The target is the bacterial ribonuclease VapC, and the starting design is a helical minibinder of 63 residues.

Target: MIAFLDATAVIYAVEGTAVWAEALKQQLRQLAISDESSAGGLQLAISRLSWLECRVGPLRRQDAAALARFDAFFLHPDLEWVELSPAVVERATLLRARHNLRTPDALQAASCLQLGADTVMVTGDAGFQRVPALRLALVNGDEGGE

Starting design: SRSSRIRSLVRLIRIFMAAELAALSSGDASPEEVREKLRAYAEYFAGKSPDDAEEIRRIFDEE

The predicted pose of the binder on its target:
Amino acid sequence: MIAFLDATAVIYAVEGTAVWAEALKQQLRQLAISDESSAGGLQLAISRLSWLECRVGPLRRQDAAALARFDAFFLHPDLEWVELSPAVVERATLLRARHNLRTPDALQAASCLQLGADTVMVTGDAGFQRVPALRLALVNGDEGGE
Amino acid sequence: SRSSRIRSLVRLIRIFMAAELAALSSGDASPEEVREKLRAYAEYFAGKSPDDAEEIRRIFDEE
């Protein structure tokens, strides 16, 4: 199984408060436990867009320590990347037109769908519920995974 | 399978520890602090399974 983390989930993993980081870990643990695939186990994937989205804040703040933490996460060899290819961009175009997503959300959704229909998007943004093709694991700071 | 579950949990721990490992490399964290955080992650991700927690710790102790 592939768990695709959008930018909100990456932020929770790297900079989240204890509550949000805990909620993320809860969701990922539940996916790992429920994964019926025996081969490689649970794989984590992210969009190249999250490189941009996660690093703008730390750069604006001139926060070198935060940048180092994001870079350590991003450079981990077990993370899979979805590049913003022409195919991903065209899928995002169609998703934006069909579901009235903002462009960053459309690119995240398209990146997730590029990995296959069985990929689970892990996100704190309930707005992705507007995309029926997505399988979602919503991160909620007060409830954890359900 | 249990083997697949343990692989998944170990992978998650390694990814979540990426920032702590970076702090170790930069001198911002001691080896003892990193080891303690690793142990806490292993206990957390194993949940209520003492056998899984022990197996995870064994894997990380072997490096």
């Amino acid at each position: 199984m592939i768990a695709f983390l959008d930018a909100t989930a990456v932020i929770y993993a790297v900079e989240g408060t204890a509550v949000w980081a805990e909620a993320l870990k809860q969701q990922l643990r539940q996916l790992a436990i429920s994964d019926e695939s025996s081969a490689g186990g649970l794989q984590l994937a992210i969009s190249r867009l999250s490189w941009l989205e996660c690093r703008v804040g730390p750069l604006r703040r001139q926060d070198a320590a935060a940048l180092a933490r994001f870079d350590a996460f991003f450079l981990h060899p077990d993370l899979e990347w979805v590049e913003l290819s022409p195919a991903v961009v065209e899928r995002a175009t169609l998703l934006r037109a069909r579901h009235n997503l903002r462009t960053p959300d459309a690119l995240q959704a398209a990146s997730c769908l590029q990995l296959g229909a069985d990929t689970v998007m892990v996100t704190g943004d309930a707005g992705f519920q507007r995309v029926p093709a997505l399988r979602l694991a919503l991160v909620n700071g007060d409830e954890g995974g359900e | 399978s249990r083997s697949s579950r343990i692989r998944s949990l170990v992978r998650l721990i390694r990814i979540f520890m990426a920032a702590e490992l970076a702090a170790l490399s930069s001198g911002d964290a001691s080896p003892e602090e990193v080891r303690e955080k690793l142990r806490a992650y292993a206990e957390y991700f194993a949940g209520k399974s003492p056998d899984d927690a022990e197996e995870i710790r064994r894997i990380f102790d072997e490096e």

The binder's first helix supplies most of the interface. Its Leu12, Ile15 and Phe16 lie against a largely hydrophobic target surface that includes Leu28, Leu42, Leu44 and Phe73, while its Arg7, Ser8 and Arg11 hydrogen-bond to the target backbone between Ala39 and Leu42. From the second helix, Tyr44 and Phe45 reach the target helix spanning Glu22 to Arg29.

All structures and binding effects here are computed and would need testing in the laboratory. Each candidate is one substitution in the incumbent, the best design so far, and replaces it only if predicted to be better.

## Position 45, glutamine

Phe45→Gln is expected to reduce affinity sharply. The phenyl ring rests against the target's Lys25 and Arg29, whose long side chains offer nonpolar surface beneath their charged tips. With glutamine, the calculation cannot place the binder reliably, suggesting that a flexible amide is a poor substitute for the ring.

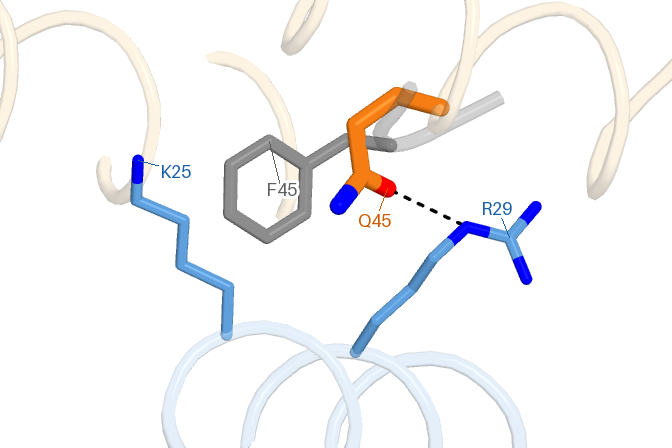
Phe45→Gln beside target Lys25 and Arg29, with the old side chain gray, the new one orange and target residues blue. Each close-up shows one of several predicted models, with close polar atoms joined by dashes; the text follows the consensus of the predictions, so the two can differ.

## Position 4, alanine

Ser4→Ala leaves predicted affinity about the same. Either residue only grazes the target loop around Ser38 and Gly41, so the hydroxyl seems dispensable. The starting design remains the incumbent.

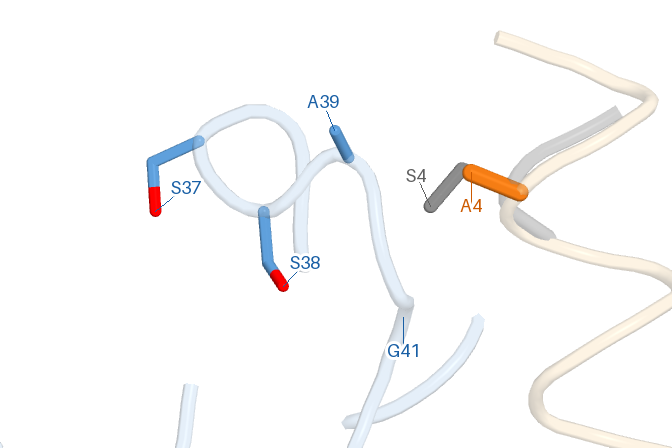
Ser4→Ala near target Ser38, Ala39 and Gly41.

## Position 26, glutamate

Ser26→Glu gives a better predicted binder, which becomes the incumbent. Serine has no consistent partner, whereas the longer glutamate brushes the target's Ala65 and Ala68, and the binder's Ala23 now meets target Arg69. The gain may come from closer seating of this end of the helix, since the glutamate itself forms no salt bridge to the target.

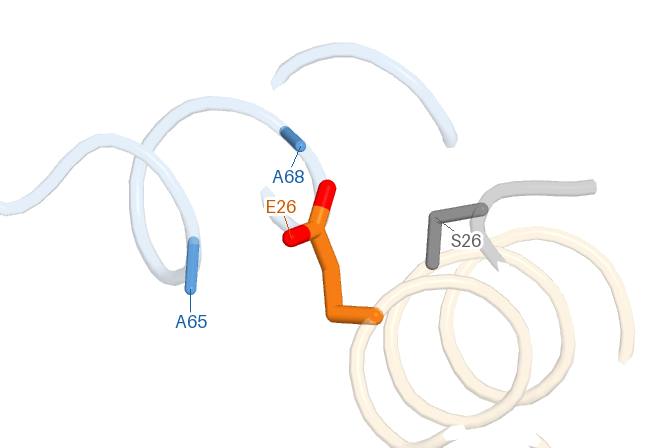
Ser26→Glu near target Ala65 and Ala68, with the old binder superimposed on the new pose.

## Position 18, serine

Ala18→Ser is neutral in the calculation and is not kept. Alanine's nonpolar contact with the target's Ala72 gives way to a hydrogen bond with that residue's backbone. The exchange appears even, perhaps because a hydroxyl must give up water to make the bond.

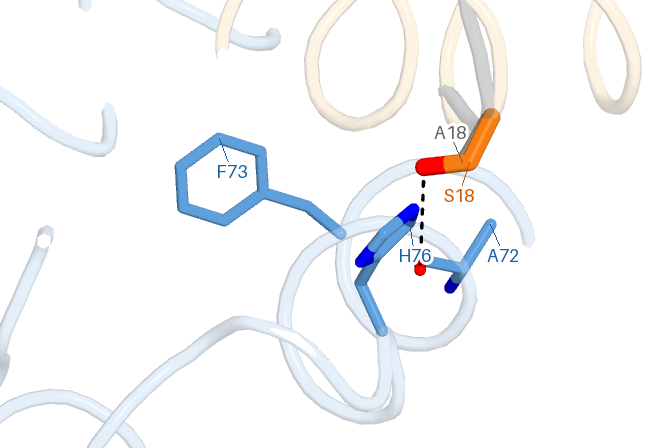
Ala18→Ser beside target Ala72, Phe73 and His76.

## Position 12, arginine

Leu12→Arg is strongly disfavored by the calculation. Leucine nestles among the target's Leu28, Leu42 and Leu44, and the arginine variant has no dependable binding geometry. Forcing a long, charged side chain into this hydrophobic cluster is probably too costly.

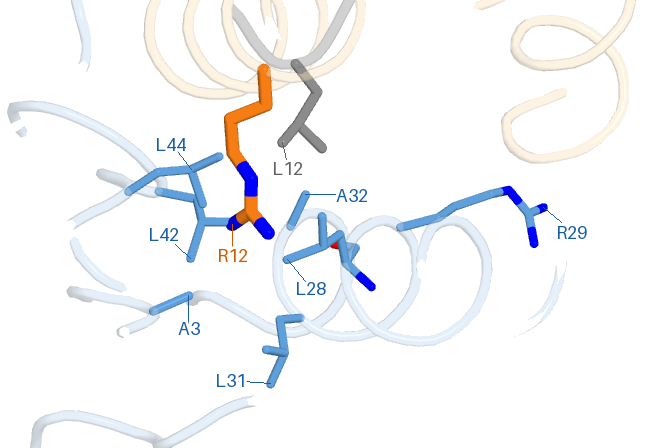
Leu12→Arg near target Leu28, Leu42 and Leu44, with the variant superimposed on the earlier pose.

## Position 9, aspartate

With Leu9→Asp, predicted affinity is much lower. Leucine makes only glancing contact with the target's Ala32, yet the variant cannot be positioned with confidence. That contact hardly explains so large an effect. Aspartate's low helix propensity, or its charge beside a nonpolar surface, may be responsible.

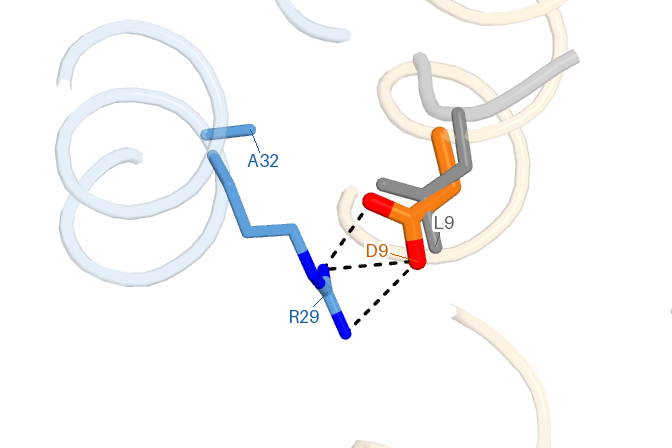
Leu9→Asp near target Arg29 and Ala32.

## Position 11, alanine

Arg11→Ala is expected to hurt binding badly. Arginine donates hydrogen bonds to the target backbone at Gly40 and Leu42 and lies against the acidic Asp78. A methyl group has neither the reach nor the donors for this role, which likely explains why no convincing complex emerges.

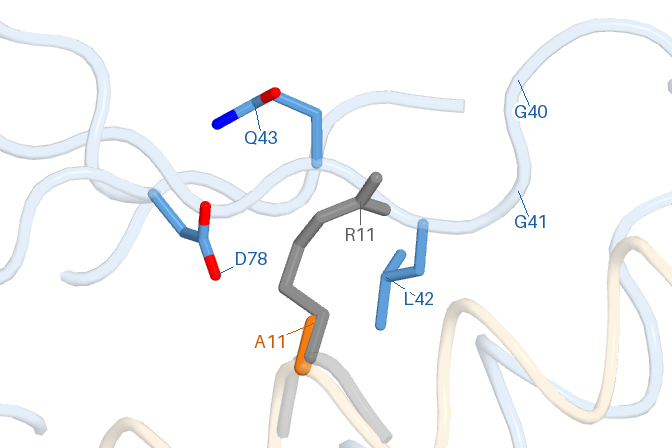
Arg11→Ala beside target Gly40, Leu42 and Asp78.

## Position 45, leucine

Phe45→Leu makes a far poorer predicted binder. In the incumbent, phenylalanine covers the target's Lys25 and Arg29, and its backbone hydrogen-bonds to Arg29. Leucine, like glutamine, leaves the binder's placement uncertain. Hydrophobicity alone therefore seems insufficient, and the broad, flat ring probably matters.

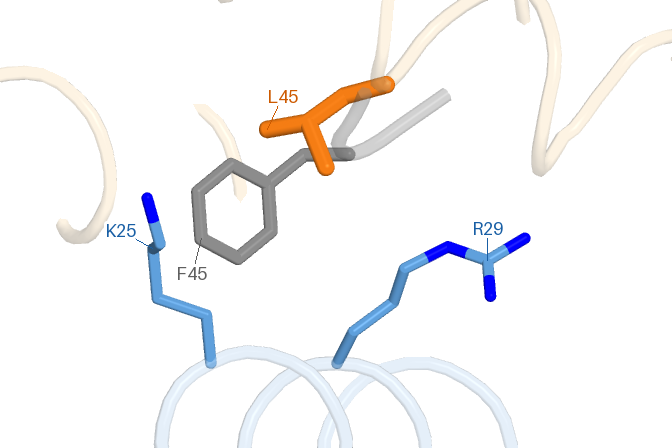
Phe45→Leu beside target Lys25 and Arg29, with the variant superimposed on the earlier pose.

## Position 12, valine

Leu12→Val lowers predicted affinity, though less severely than arginine did. Valine still touches the target's Leu28 and Leu44 but no longer reaches Leu42. Elsewhere, the binder's Leu9 and Arg11 gain contact with target Ala32 and Gln43, respectively, while its Arg7 loses a hydrogen bond. The site apparently needs leucine's length as well as its nonpolar character.

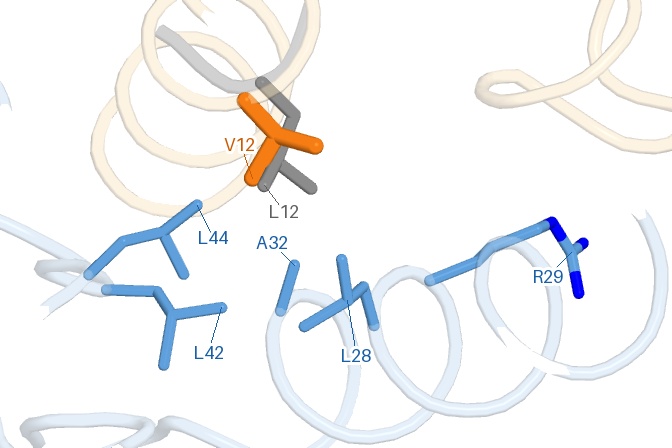
Leu12→Val among target Leu28, Leu42 and Leu44.

## Position 7, alanine

Arg7→Ala has little effect on predicted binding and is not adopted. Arginine hydrogen-bonds to the target backbone at Ala39 and leans on Gly40, while alanine makes no lasting contact. Unlike Arg11, this arginine seems expendable, possibly because water readily replaces it at the edge of the interface.

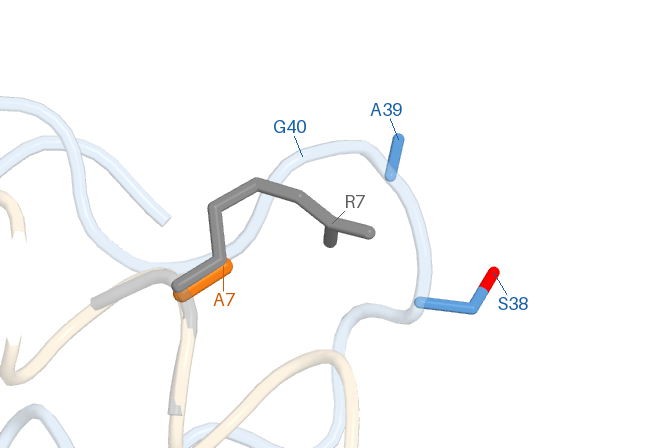
Arg7→Ala near target Ala39 and Gly40.

## Position 7, leucine

For Arg7→Leu, predicted affinity is essentially unchanged, and the incumbent stands. Leucine preserves the contact with the target's Gly40 but cannot hydrogen-bond to Ala39. Together with the alanine result, this suggests that neither interaction contributes much.

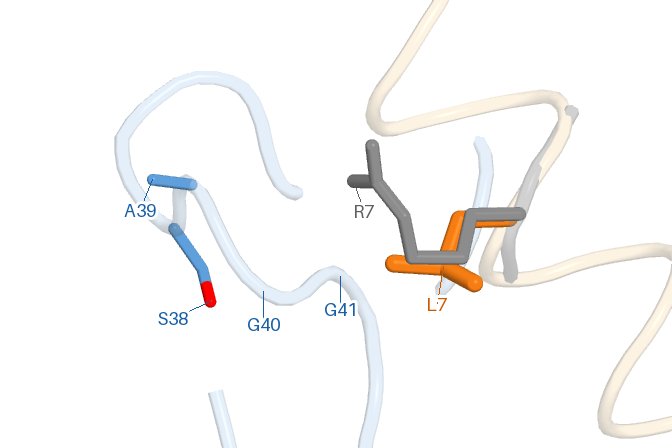
Arg7→Leu near target Ala39 and Gly40.

## Position 16, lysine

Phe16→Lys is expected to reduce affinity greatly. The ring sits among the target's Ala13, Leu24, Lys25 and Leu28, and with lysine the calculation finds no trustworthy arrangement. The substitution probably leaves this nonpolar pocket poorly filled while bringing a positive charge close to Lys25.

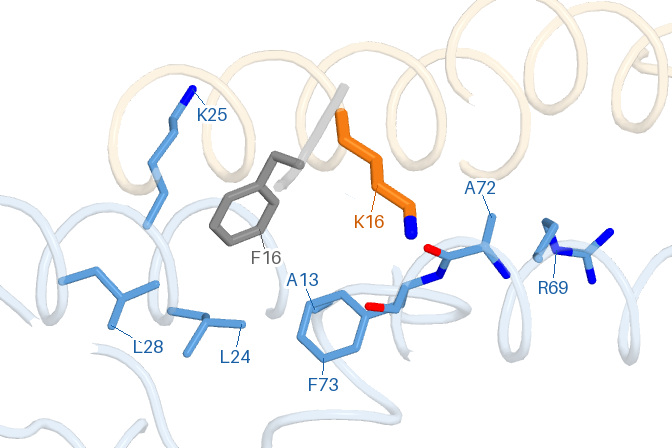
Phe16→Lys among target Ala13, Leu24, Lys25 and Leu28.

## Position 8, glutamate

The calculation heavily disfavors Ser8→Glu. Serine fits against the target's Ala32 and Leu42 and hydrogen-bonds to the Leu42 backbone. The glutamate variant cannot be docked reliably, most likely because a larger, charged group has no room where the two chains approach so closely.

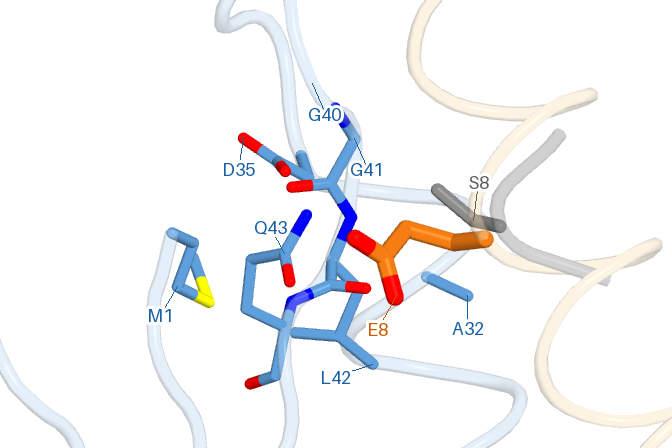
Ser8→Glu near target Ala32, Asp35 and Leu42, with the variant superimposed on the earlier pose.

## Position 44, phenylalanine

Tyr44→Phe is expected to enhance affinity and is carried forward alongside Glu26. Tyrosine hydrogen-bonds to the target's Glu22 and the backbone of Gln26. Phenylalanine gives up those bonds but lies against Glu22, Lys25 and Gln26, and the backbone hydrogen bond to target Arg29 shifts from binder position 45 to 44. Without its hydroxyl, the ring may settle more snugly against the target helix.

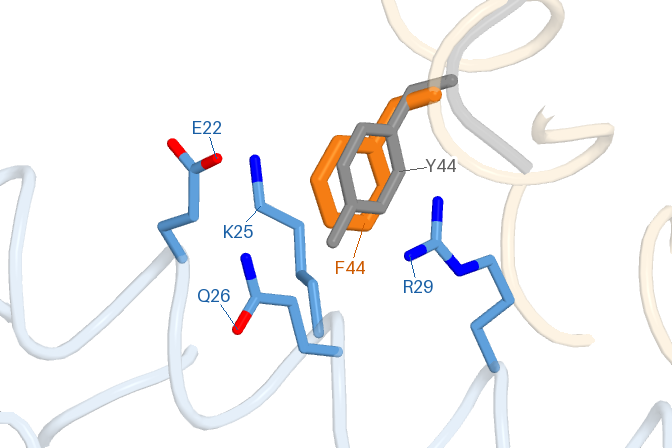
Tyr44→Phe beside target Glu22, Lys25, Gln26 and Arg29.

## Position 19, arginine

Predicted affinity falls steeply with Ala19→Arg. Alanine lightly touches the target's Arg69 and Ala72. Arginine presses against Arg69, bringing like charges together, and the binder's Ala22 and Ala23 lose contact with that residue. Repulsion and added bulk probably both contribute.

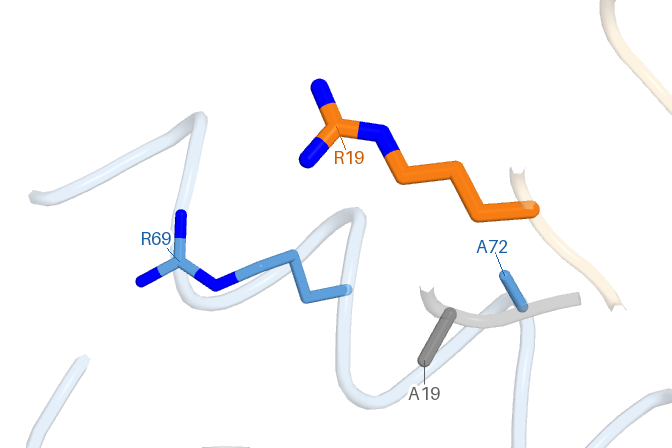
Ala19→Arg beside target Arg69 and Ala72.

## Position 26, histidine

Glu26→His is favored by the calculation, so the incumbent now carries His26 and Phe44. Glutamate rests on the target's Ala65, whereas the imidazole ring spreads across Ala64, Ala65 and Ala68. The binder's contacts with target Arg69 also rearrange: Ala22 and Ala23 release it, Ala19 meets it and makes a backbone hydrogen bond, and Glu20 forms a salt bridge. Both the wider coverage and this new pairing may help.

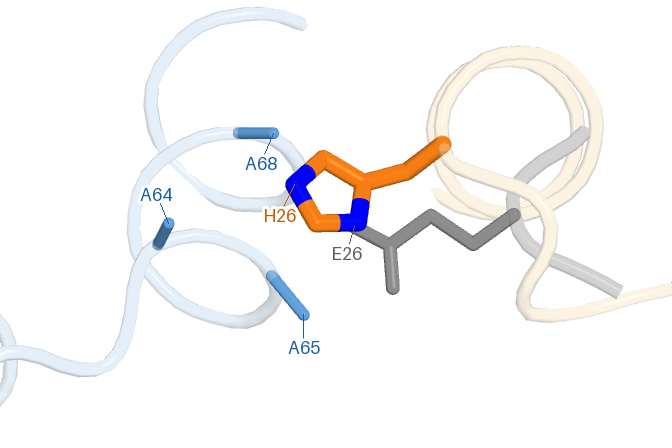
Glu26→His against target Ala64, Ala65 and Ala68.

## Position 4, arginine

Ser4→Arg is neither a better nor a poorer predicted binder, so serine stays. In this incumbent, serine hydrogen-bonds to the target backbone at Ser38. Arginine does so too and adds contact with Ser38 and Gly41, while the binder's Phe44 loses some contact with target Arg29. As with alanine, the position appears permissive.

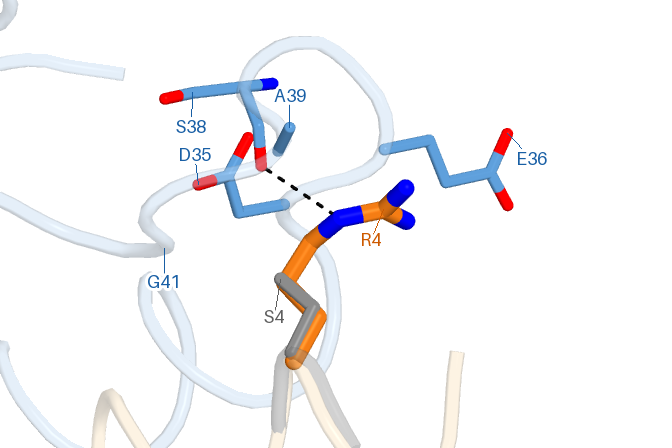
Ser4→Arg near target Asp35, Ser38 and Gly41.

## Position 17, leucine

Met17→Leu is expected to hurt binding and is set aside. Neither side chain keeps contact with the target, so direct interactions do not explain the result. The binder's His26 does lose touch with target Ala64, which could reflect a small shift within the binder.

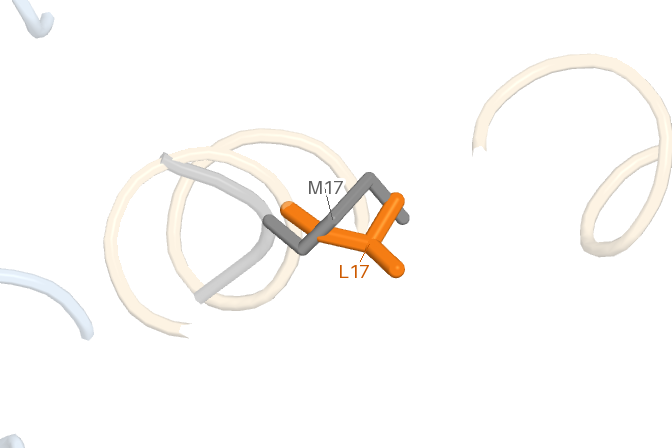
Met17→Leu, with no target residue close enough to be drawn.

## Position 9, phenylalanine

Leu9→Phe leaves predicted affinity about where it was and is not retained. Leucine only skims the target's Arg29 and Ala32, while phenylalanine lies firmly against both and reaches Ile33. Extra contact evidently need not bring a gain. With the aspartate result, this suggests that a nonpolar residue suits the position without having to be large.

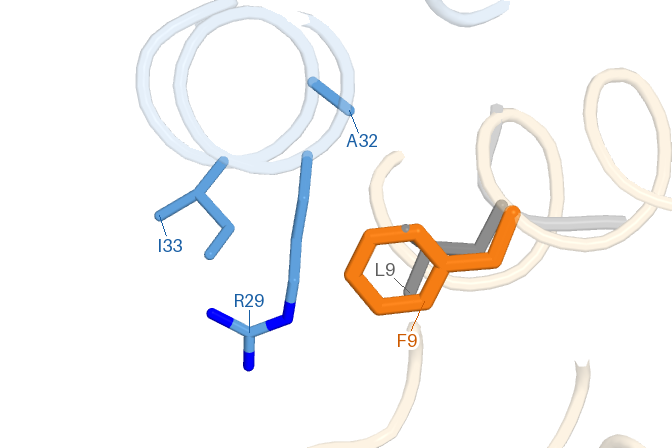
Leu9→Phe beside target Arg29, Ala32 and Ile33.

## The resulting design

The best design differs from the start by Ser26→His, reached through glutamate, and Tyr44→Phe. It is a far better predicted binder than the starting design, and its interface is modelled with confidence.

Final design: SRSSRIRSLVRLIRIFMAAELAALSHGDASPEEVREKLRAYAEFFAGKSPDDAEEIRRIFDEE

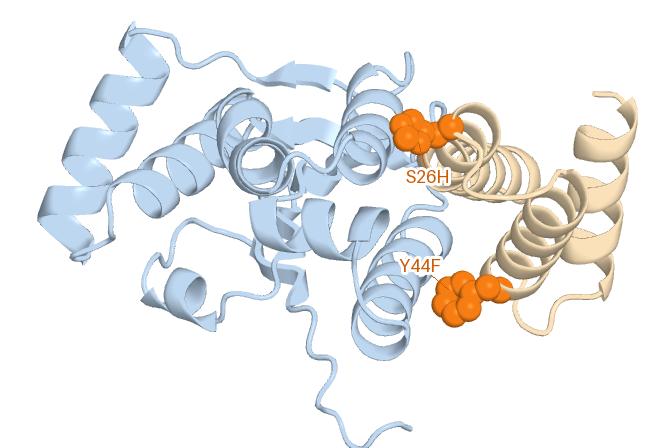
The final complex, with the target pale blue, the binder pale orange and the side chains that differ from the start as orange spheres.

## What the target wants

The predictions favor a well-filled hydrophobic center, with the binder's Leu12 among the target's Leu28, Leu42 and Leu44 and its Phe16 in the neighboring pocket. Binder Ile15 also lies in this center, though it is untested. Alongside, they favor a small Ser8 and a long, hydrogen-bonding Arg11 facing the target backbone around Leu42, with a nonpolar residue at position 9.

At the flanks, the calculation prefers phenylalanine at binder positions 44 and 45, against the target helix bearing Lys25 and Arg29, and histidine at 26, over the alanine patch. Near target Arg69, it favors keeping the binder's Ala19, with Glu20 supplying the modelled countercharge. Binder positions 4, 7 and 18 tolerate the substitutions tried.

The changes predicted to be most harmful introduce charge at binder positions 8, 9, 12, 16 or 19, truncate Arg11, or remove the ring at 45. Shortening Leu12 and exchanging Met17 for leucine carry smaller predicted costs and are also best avoided.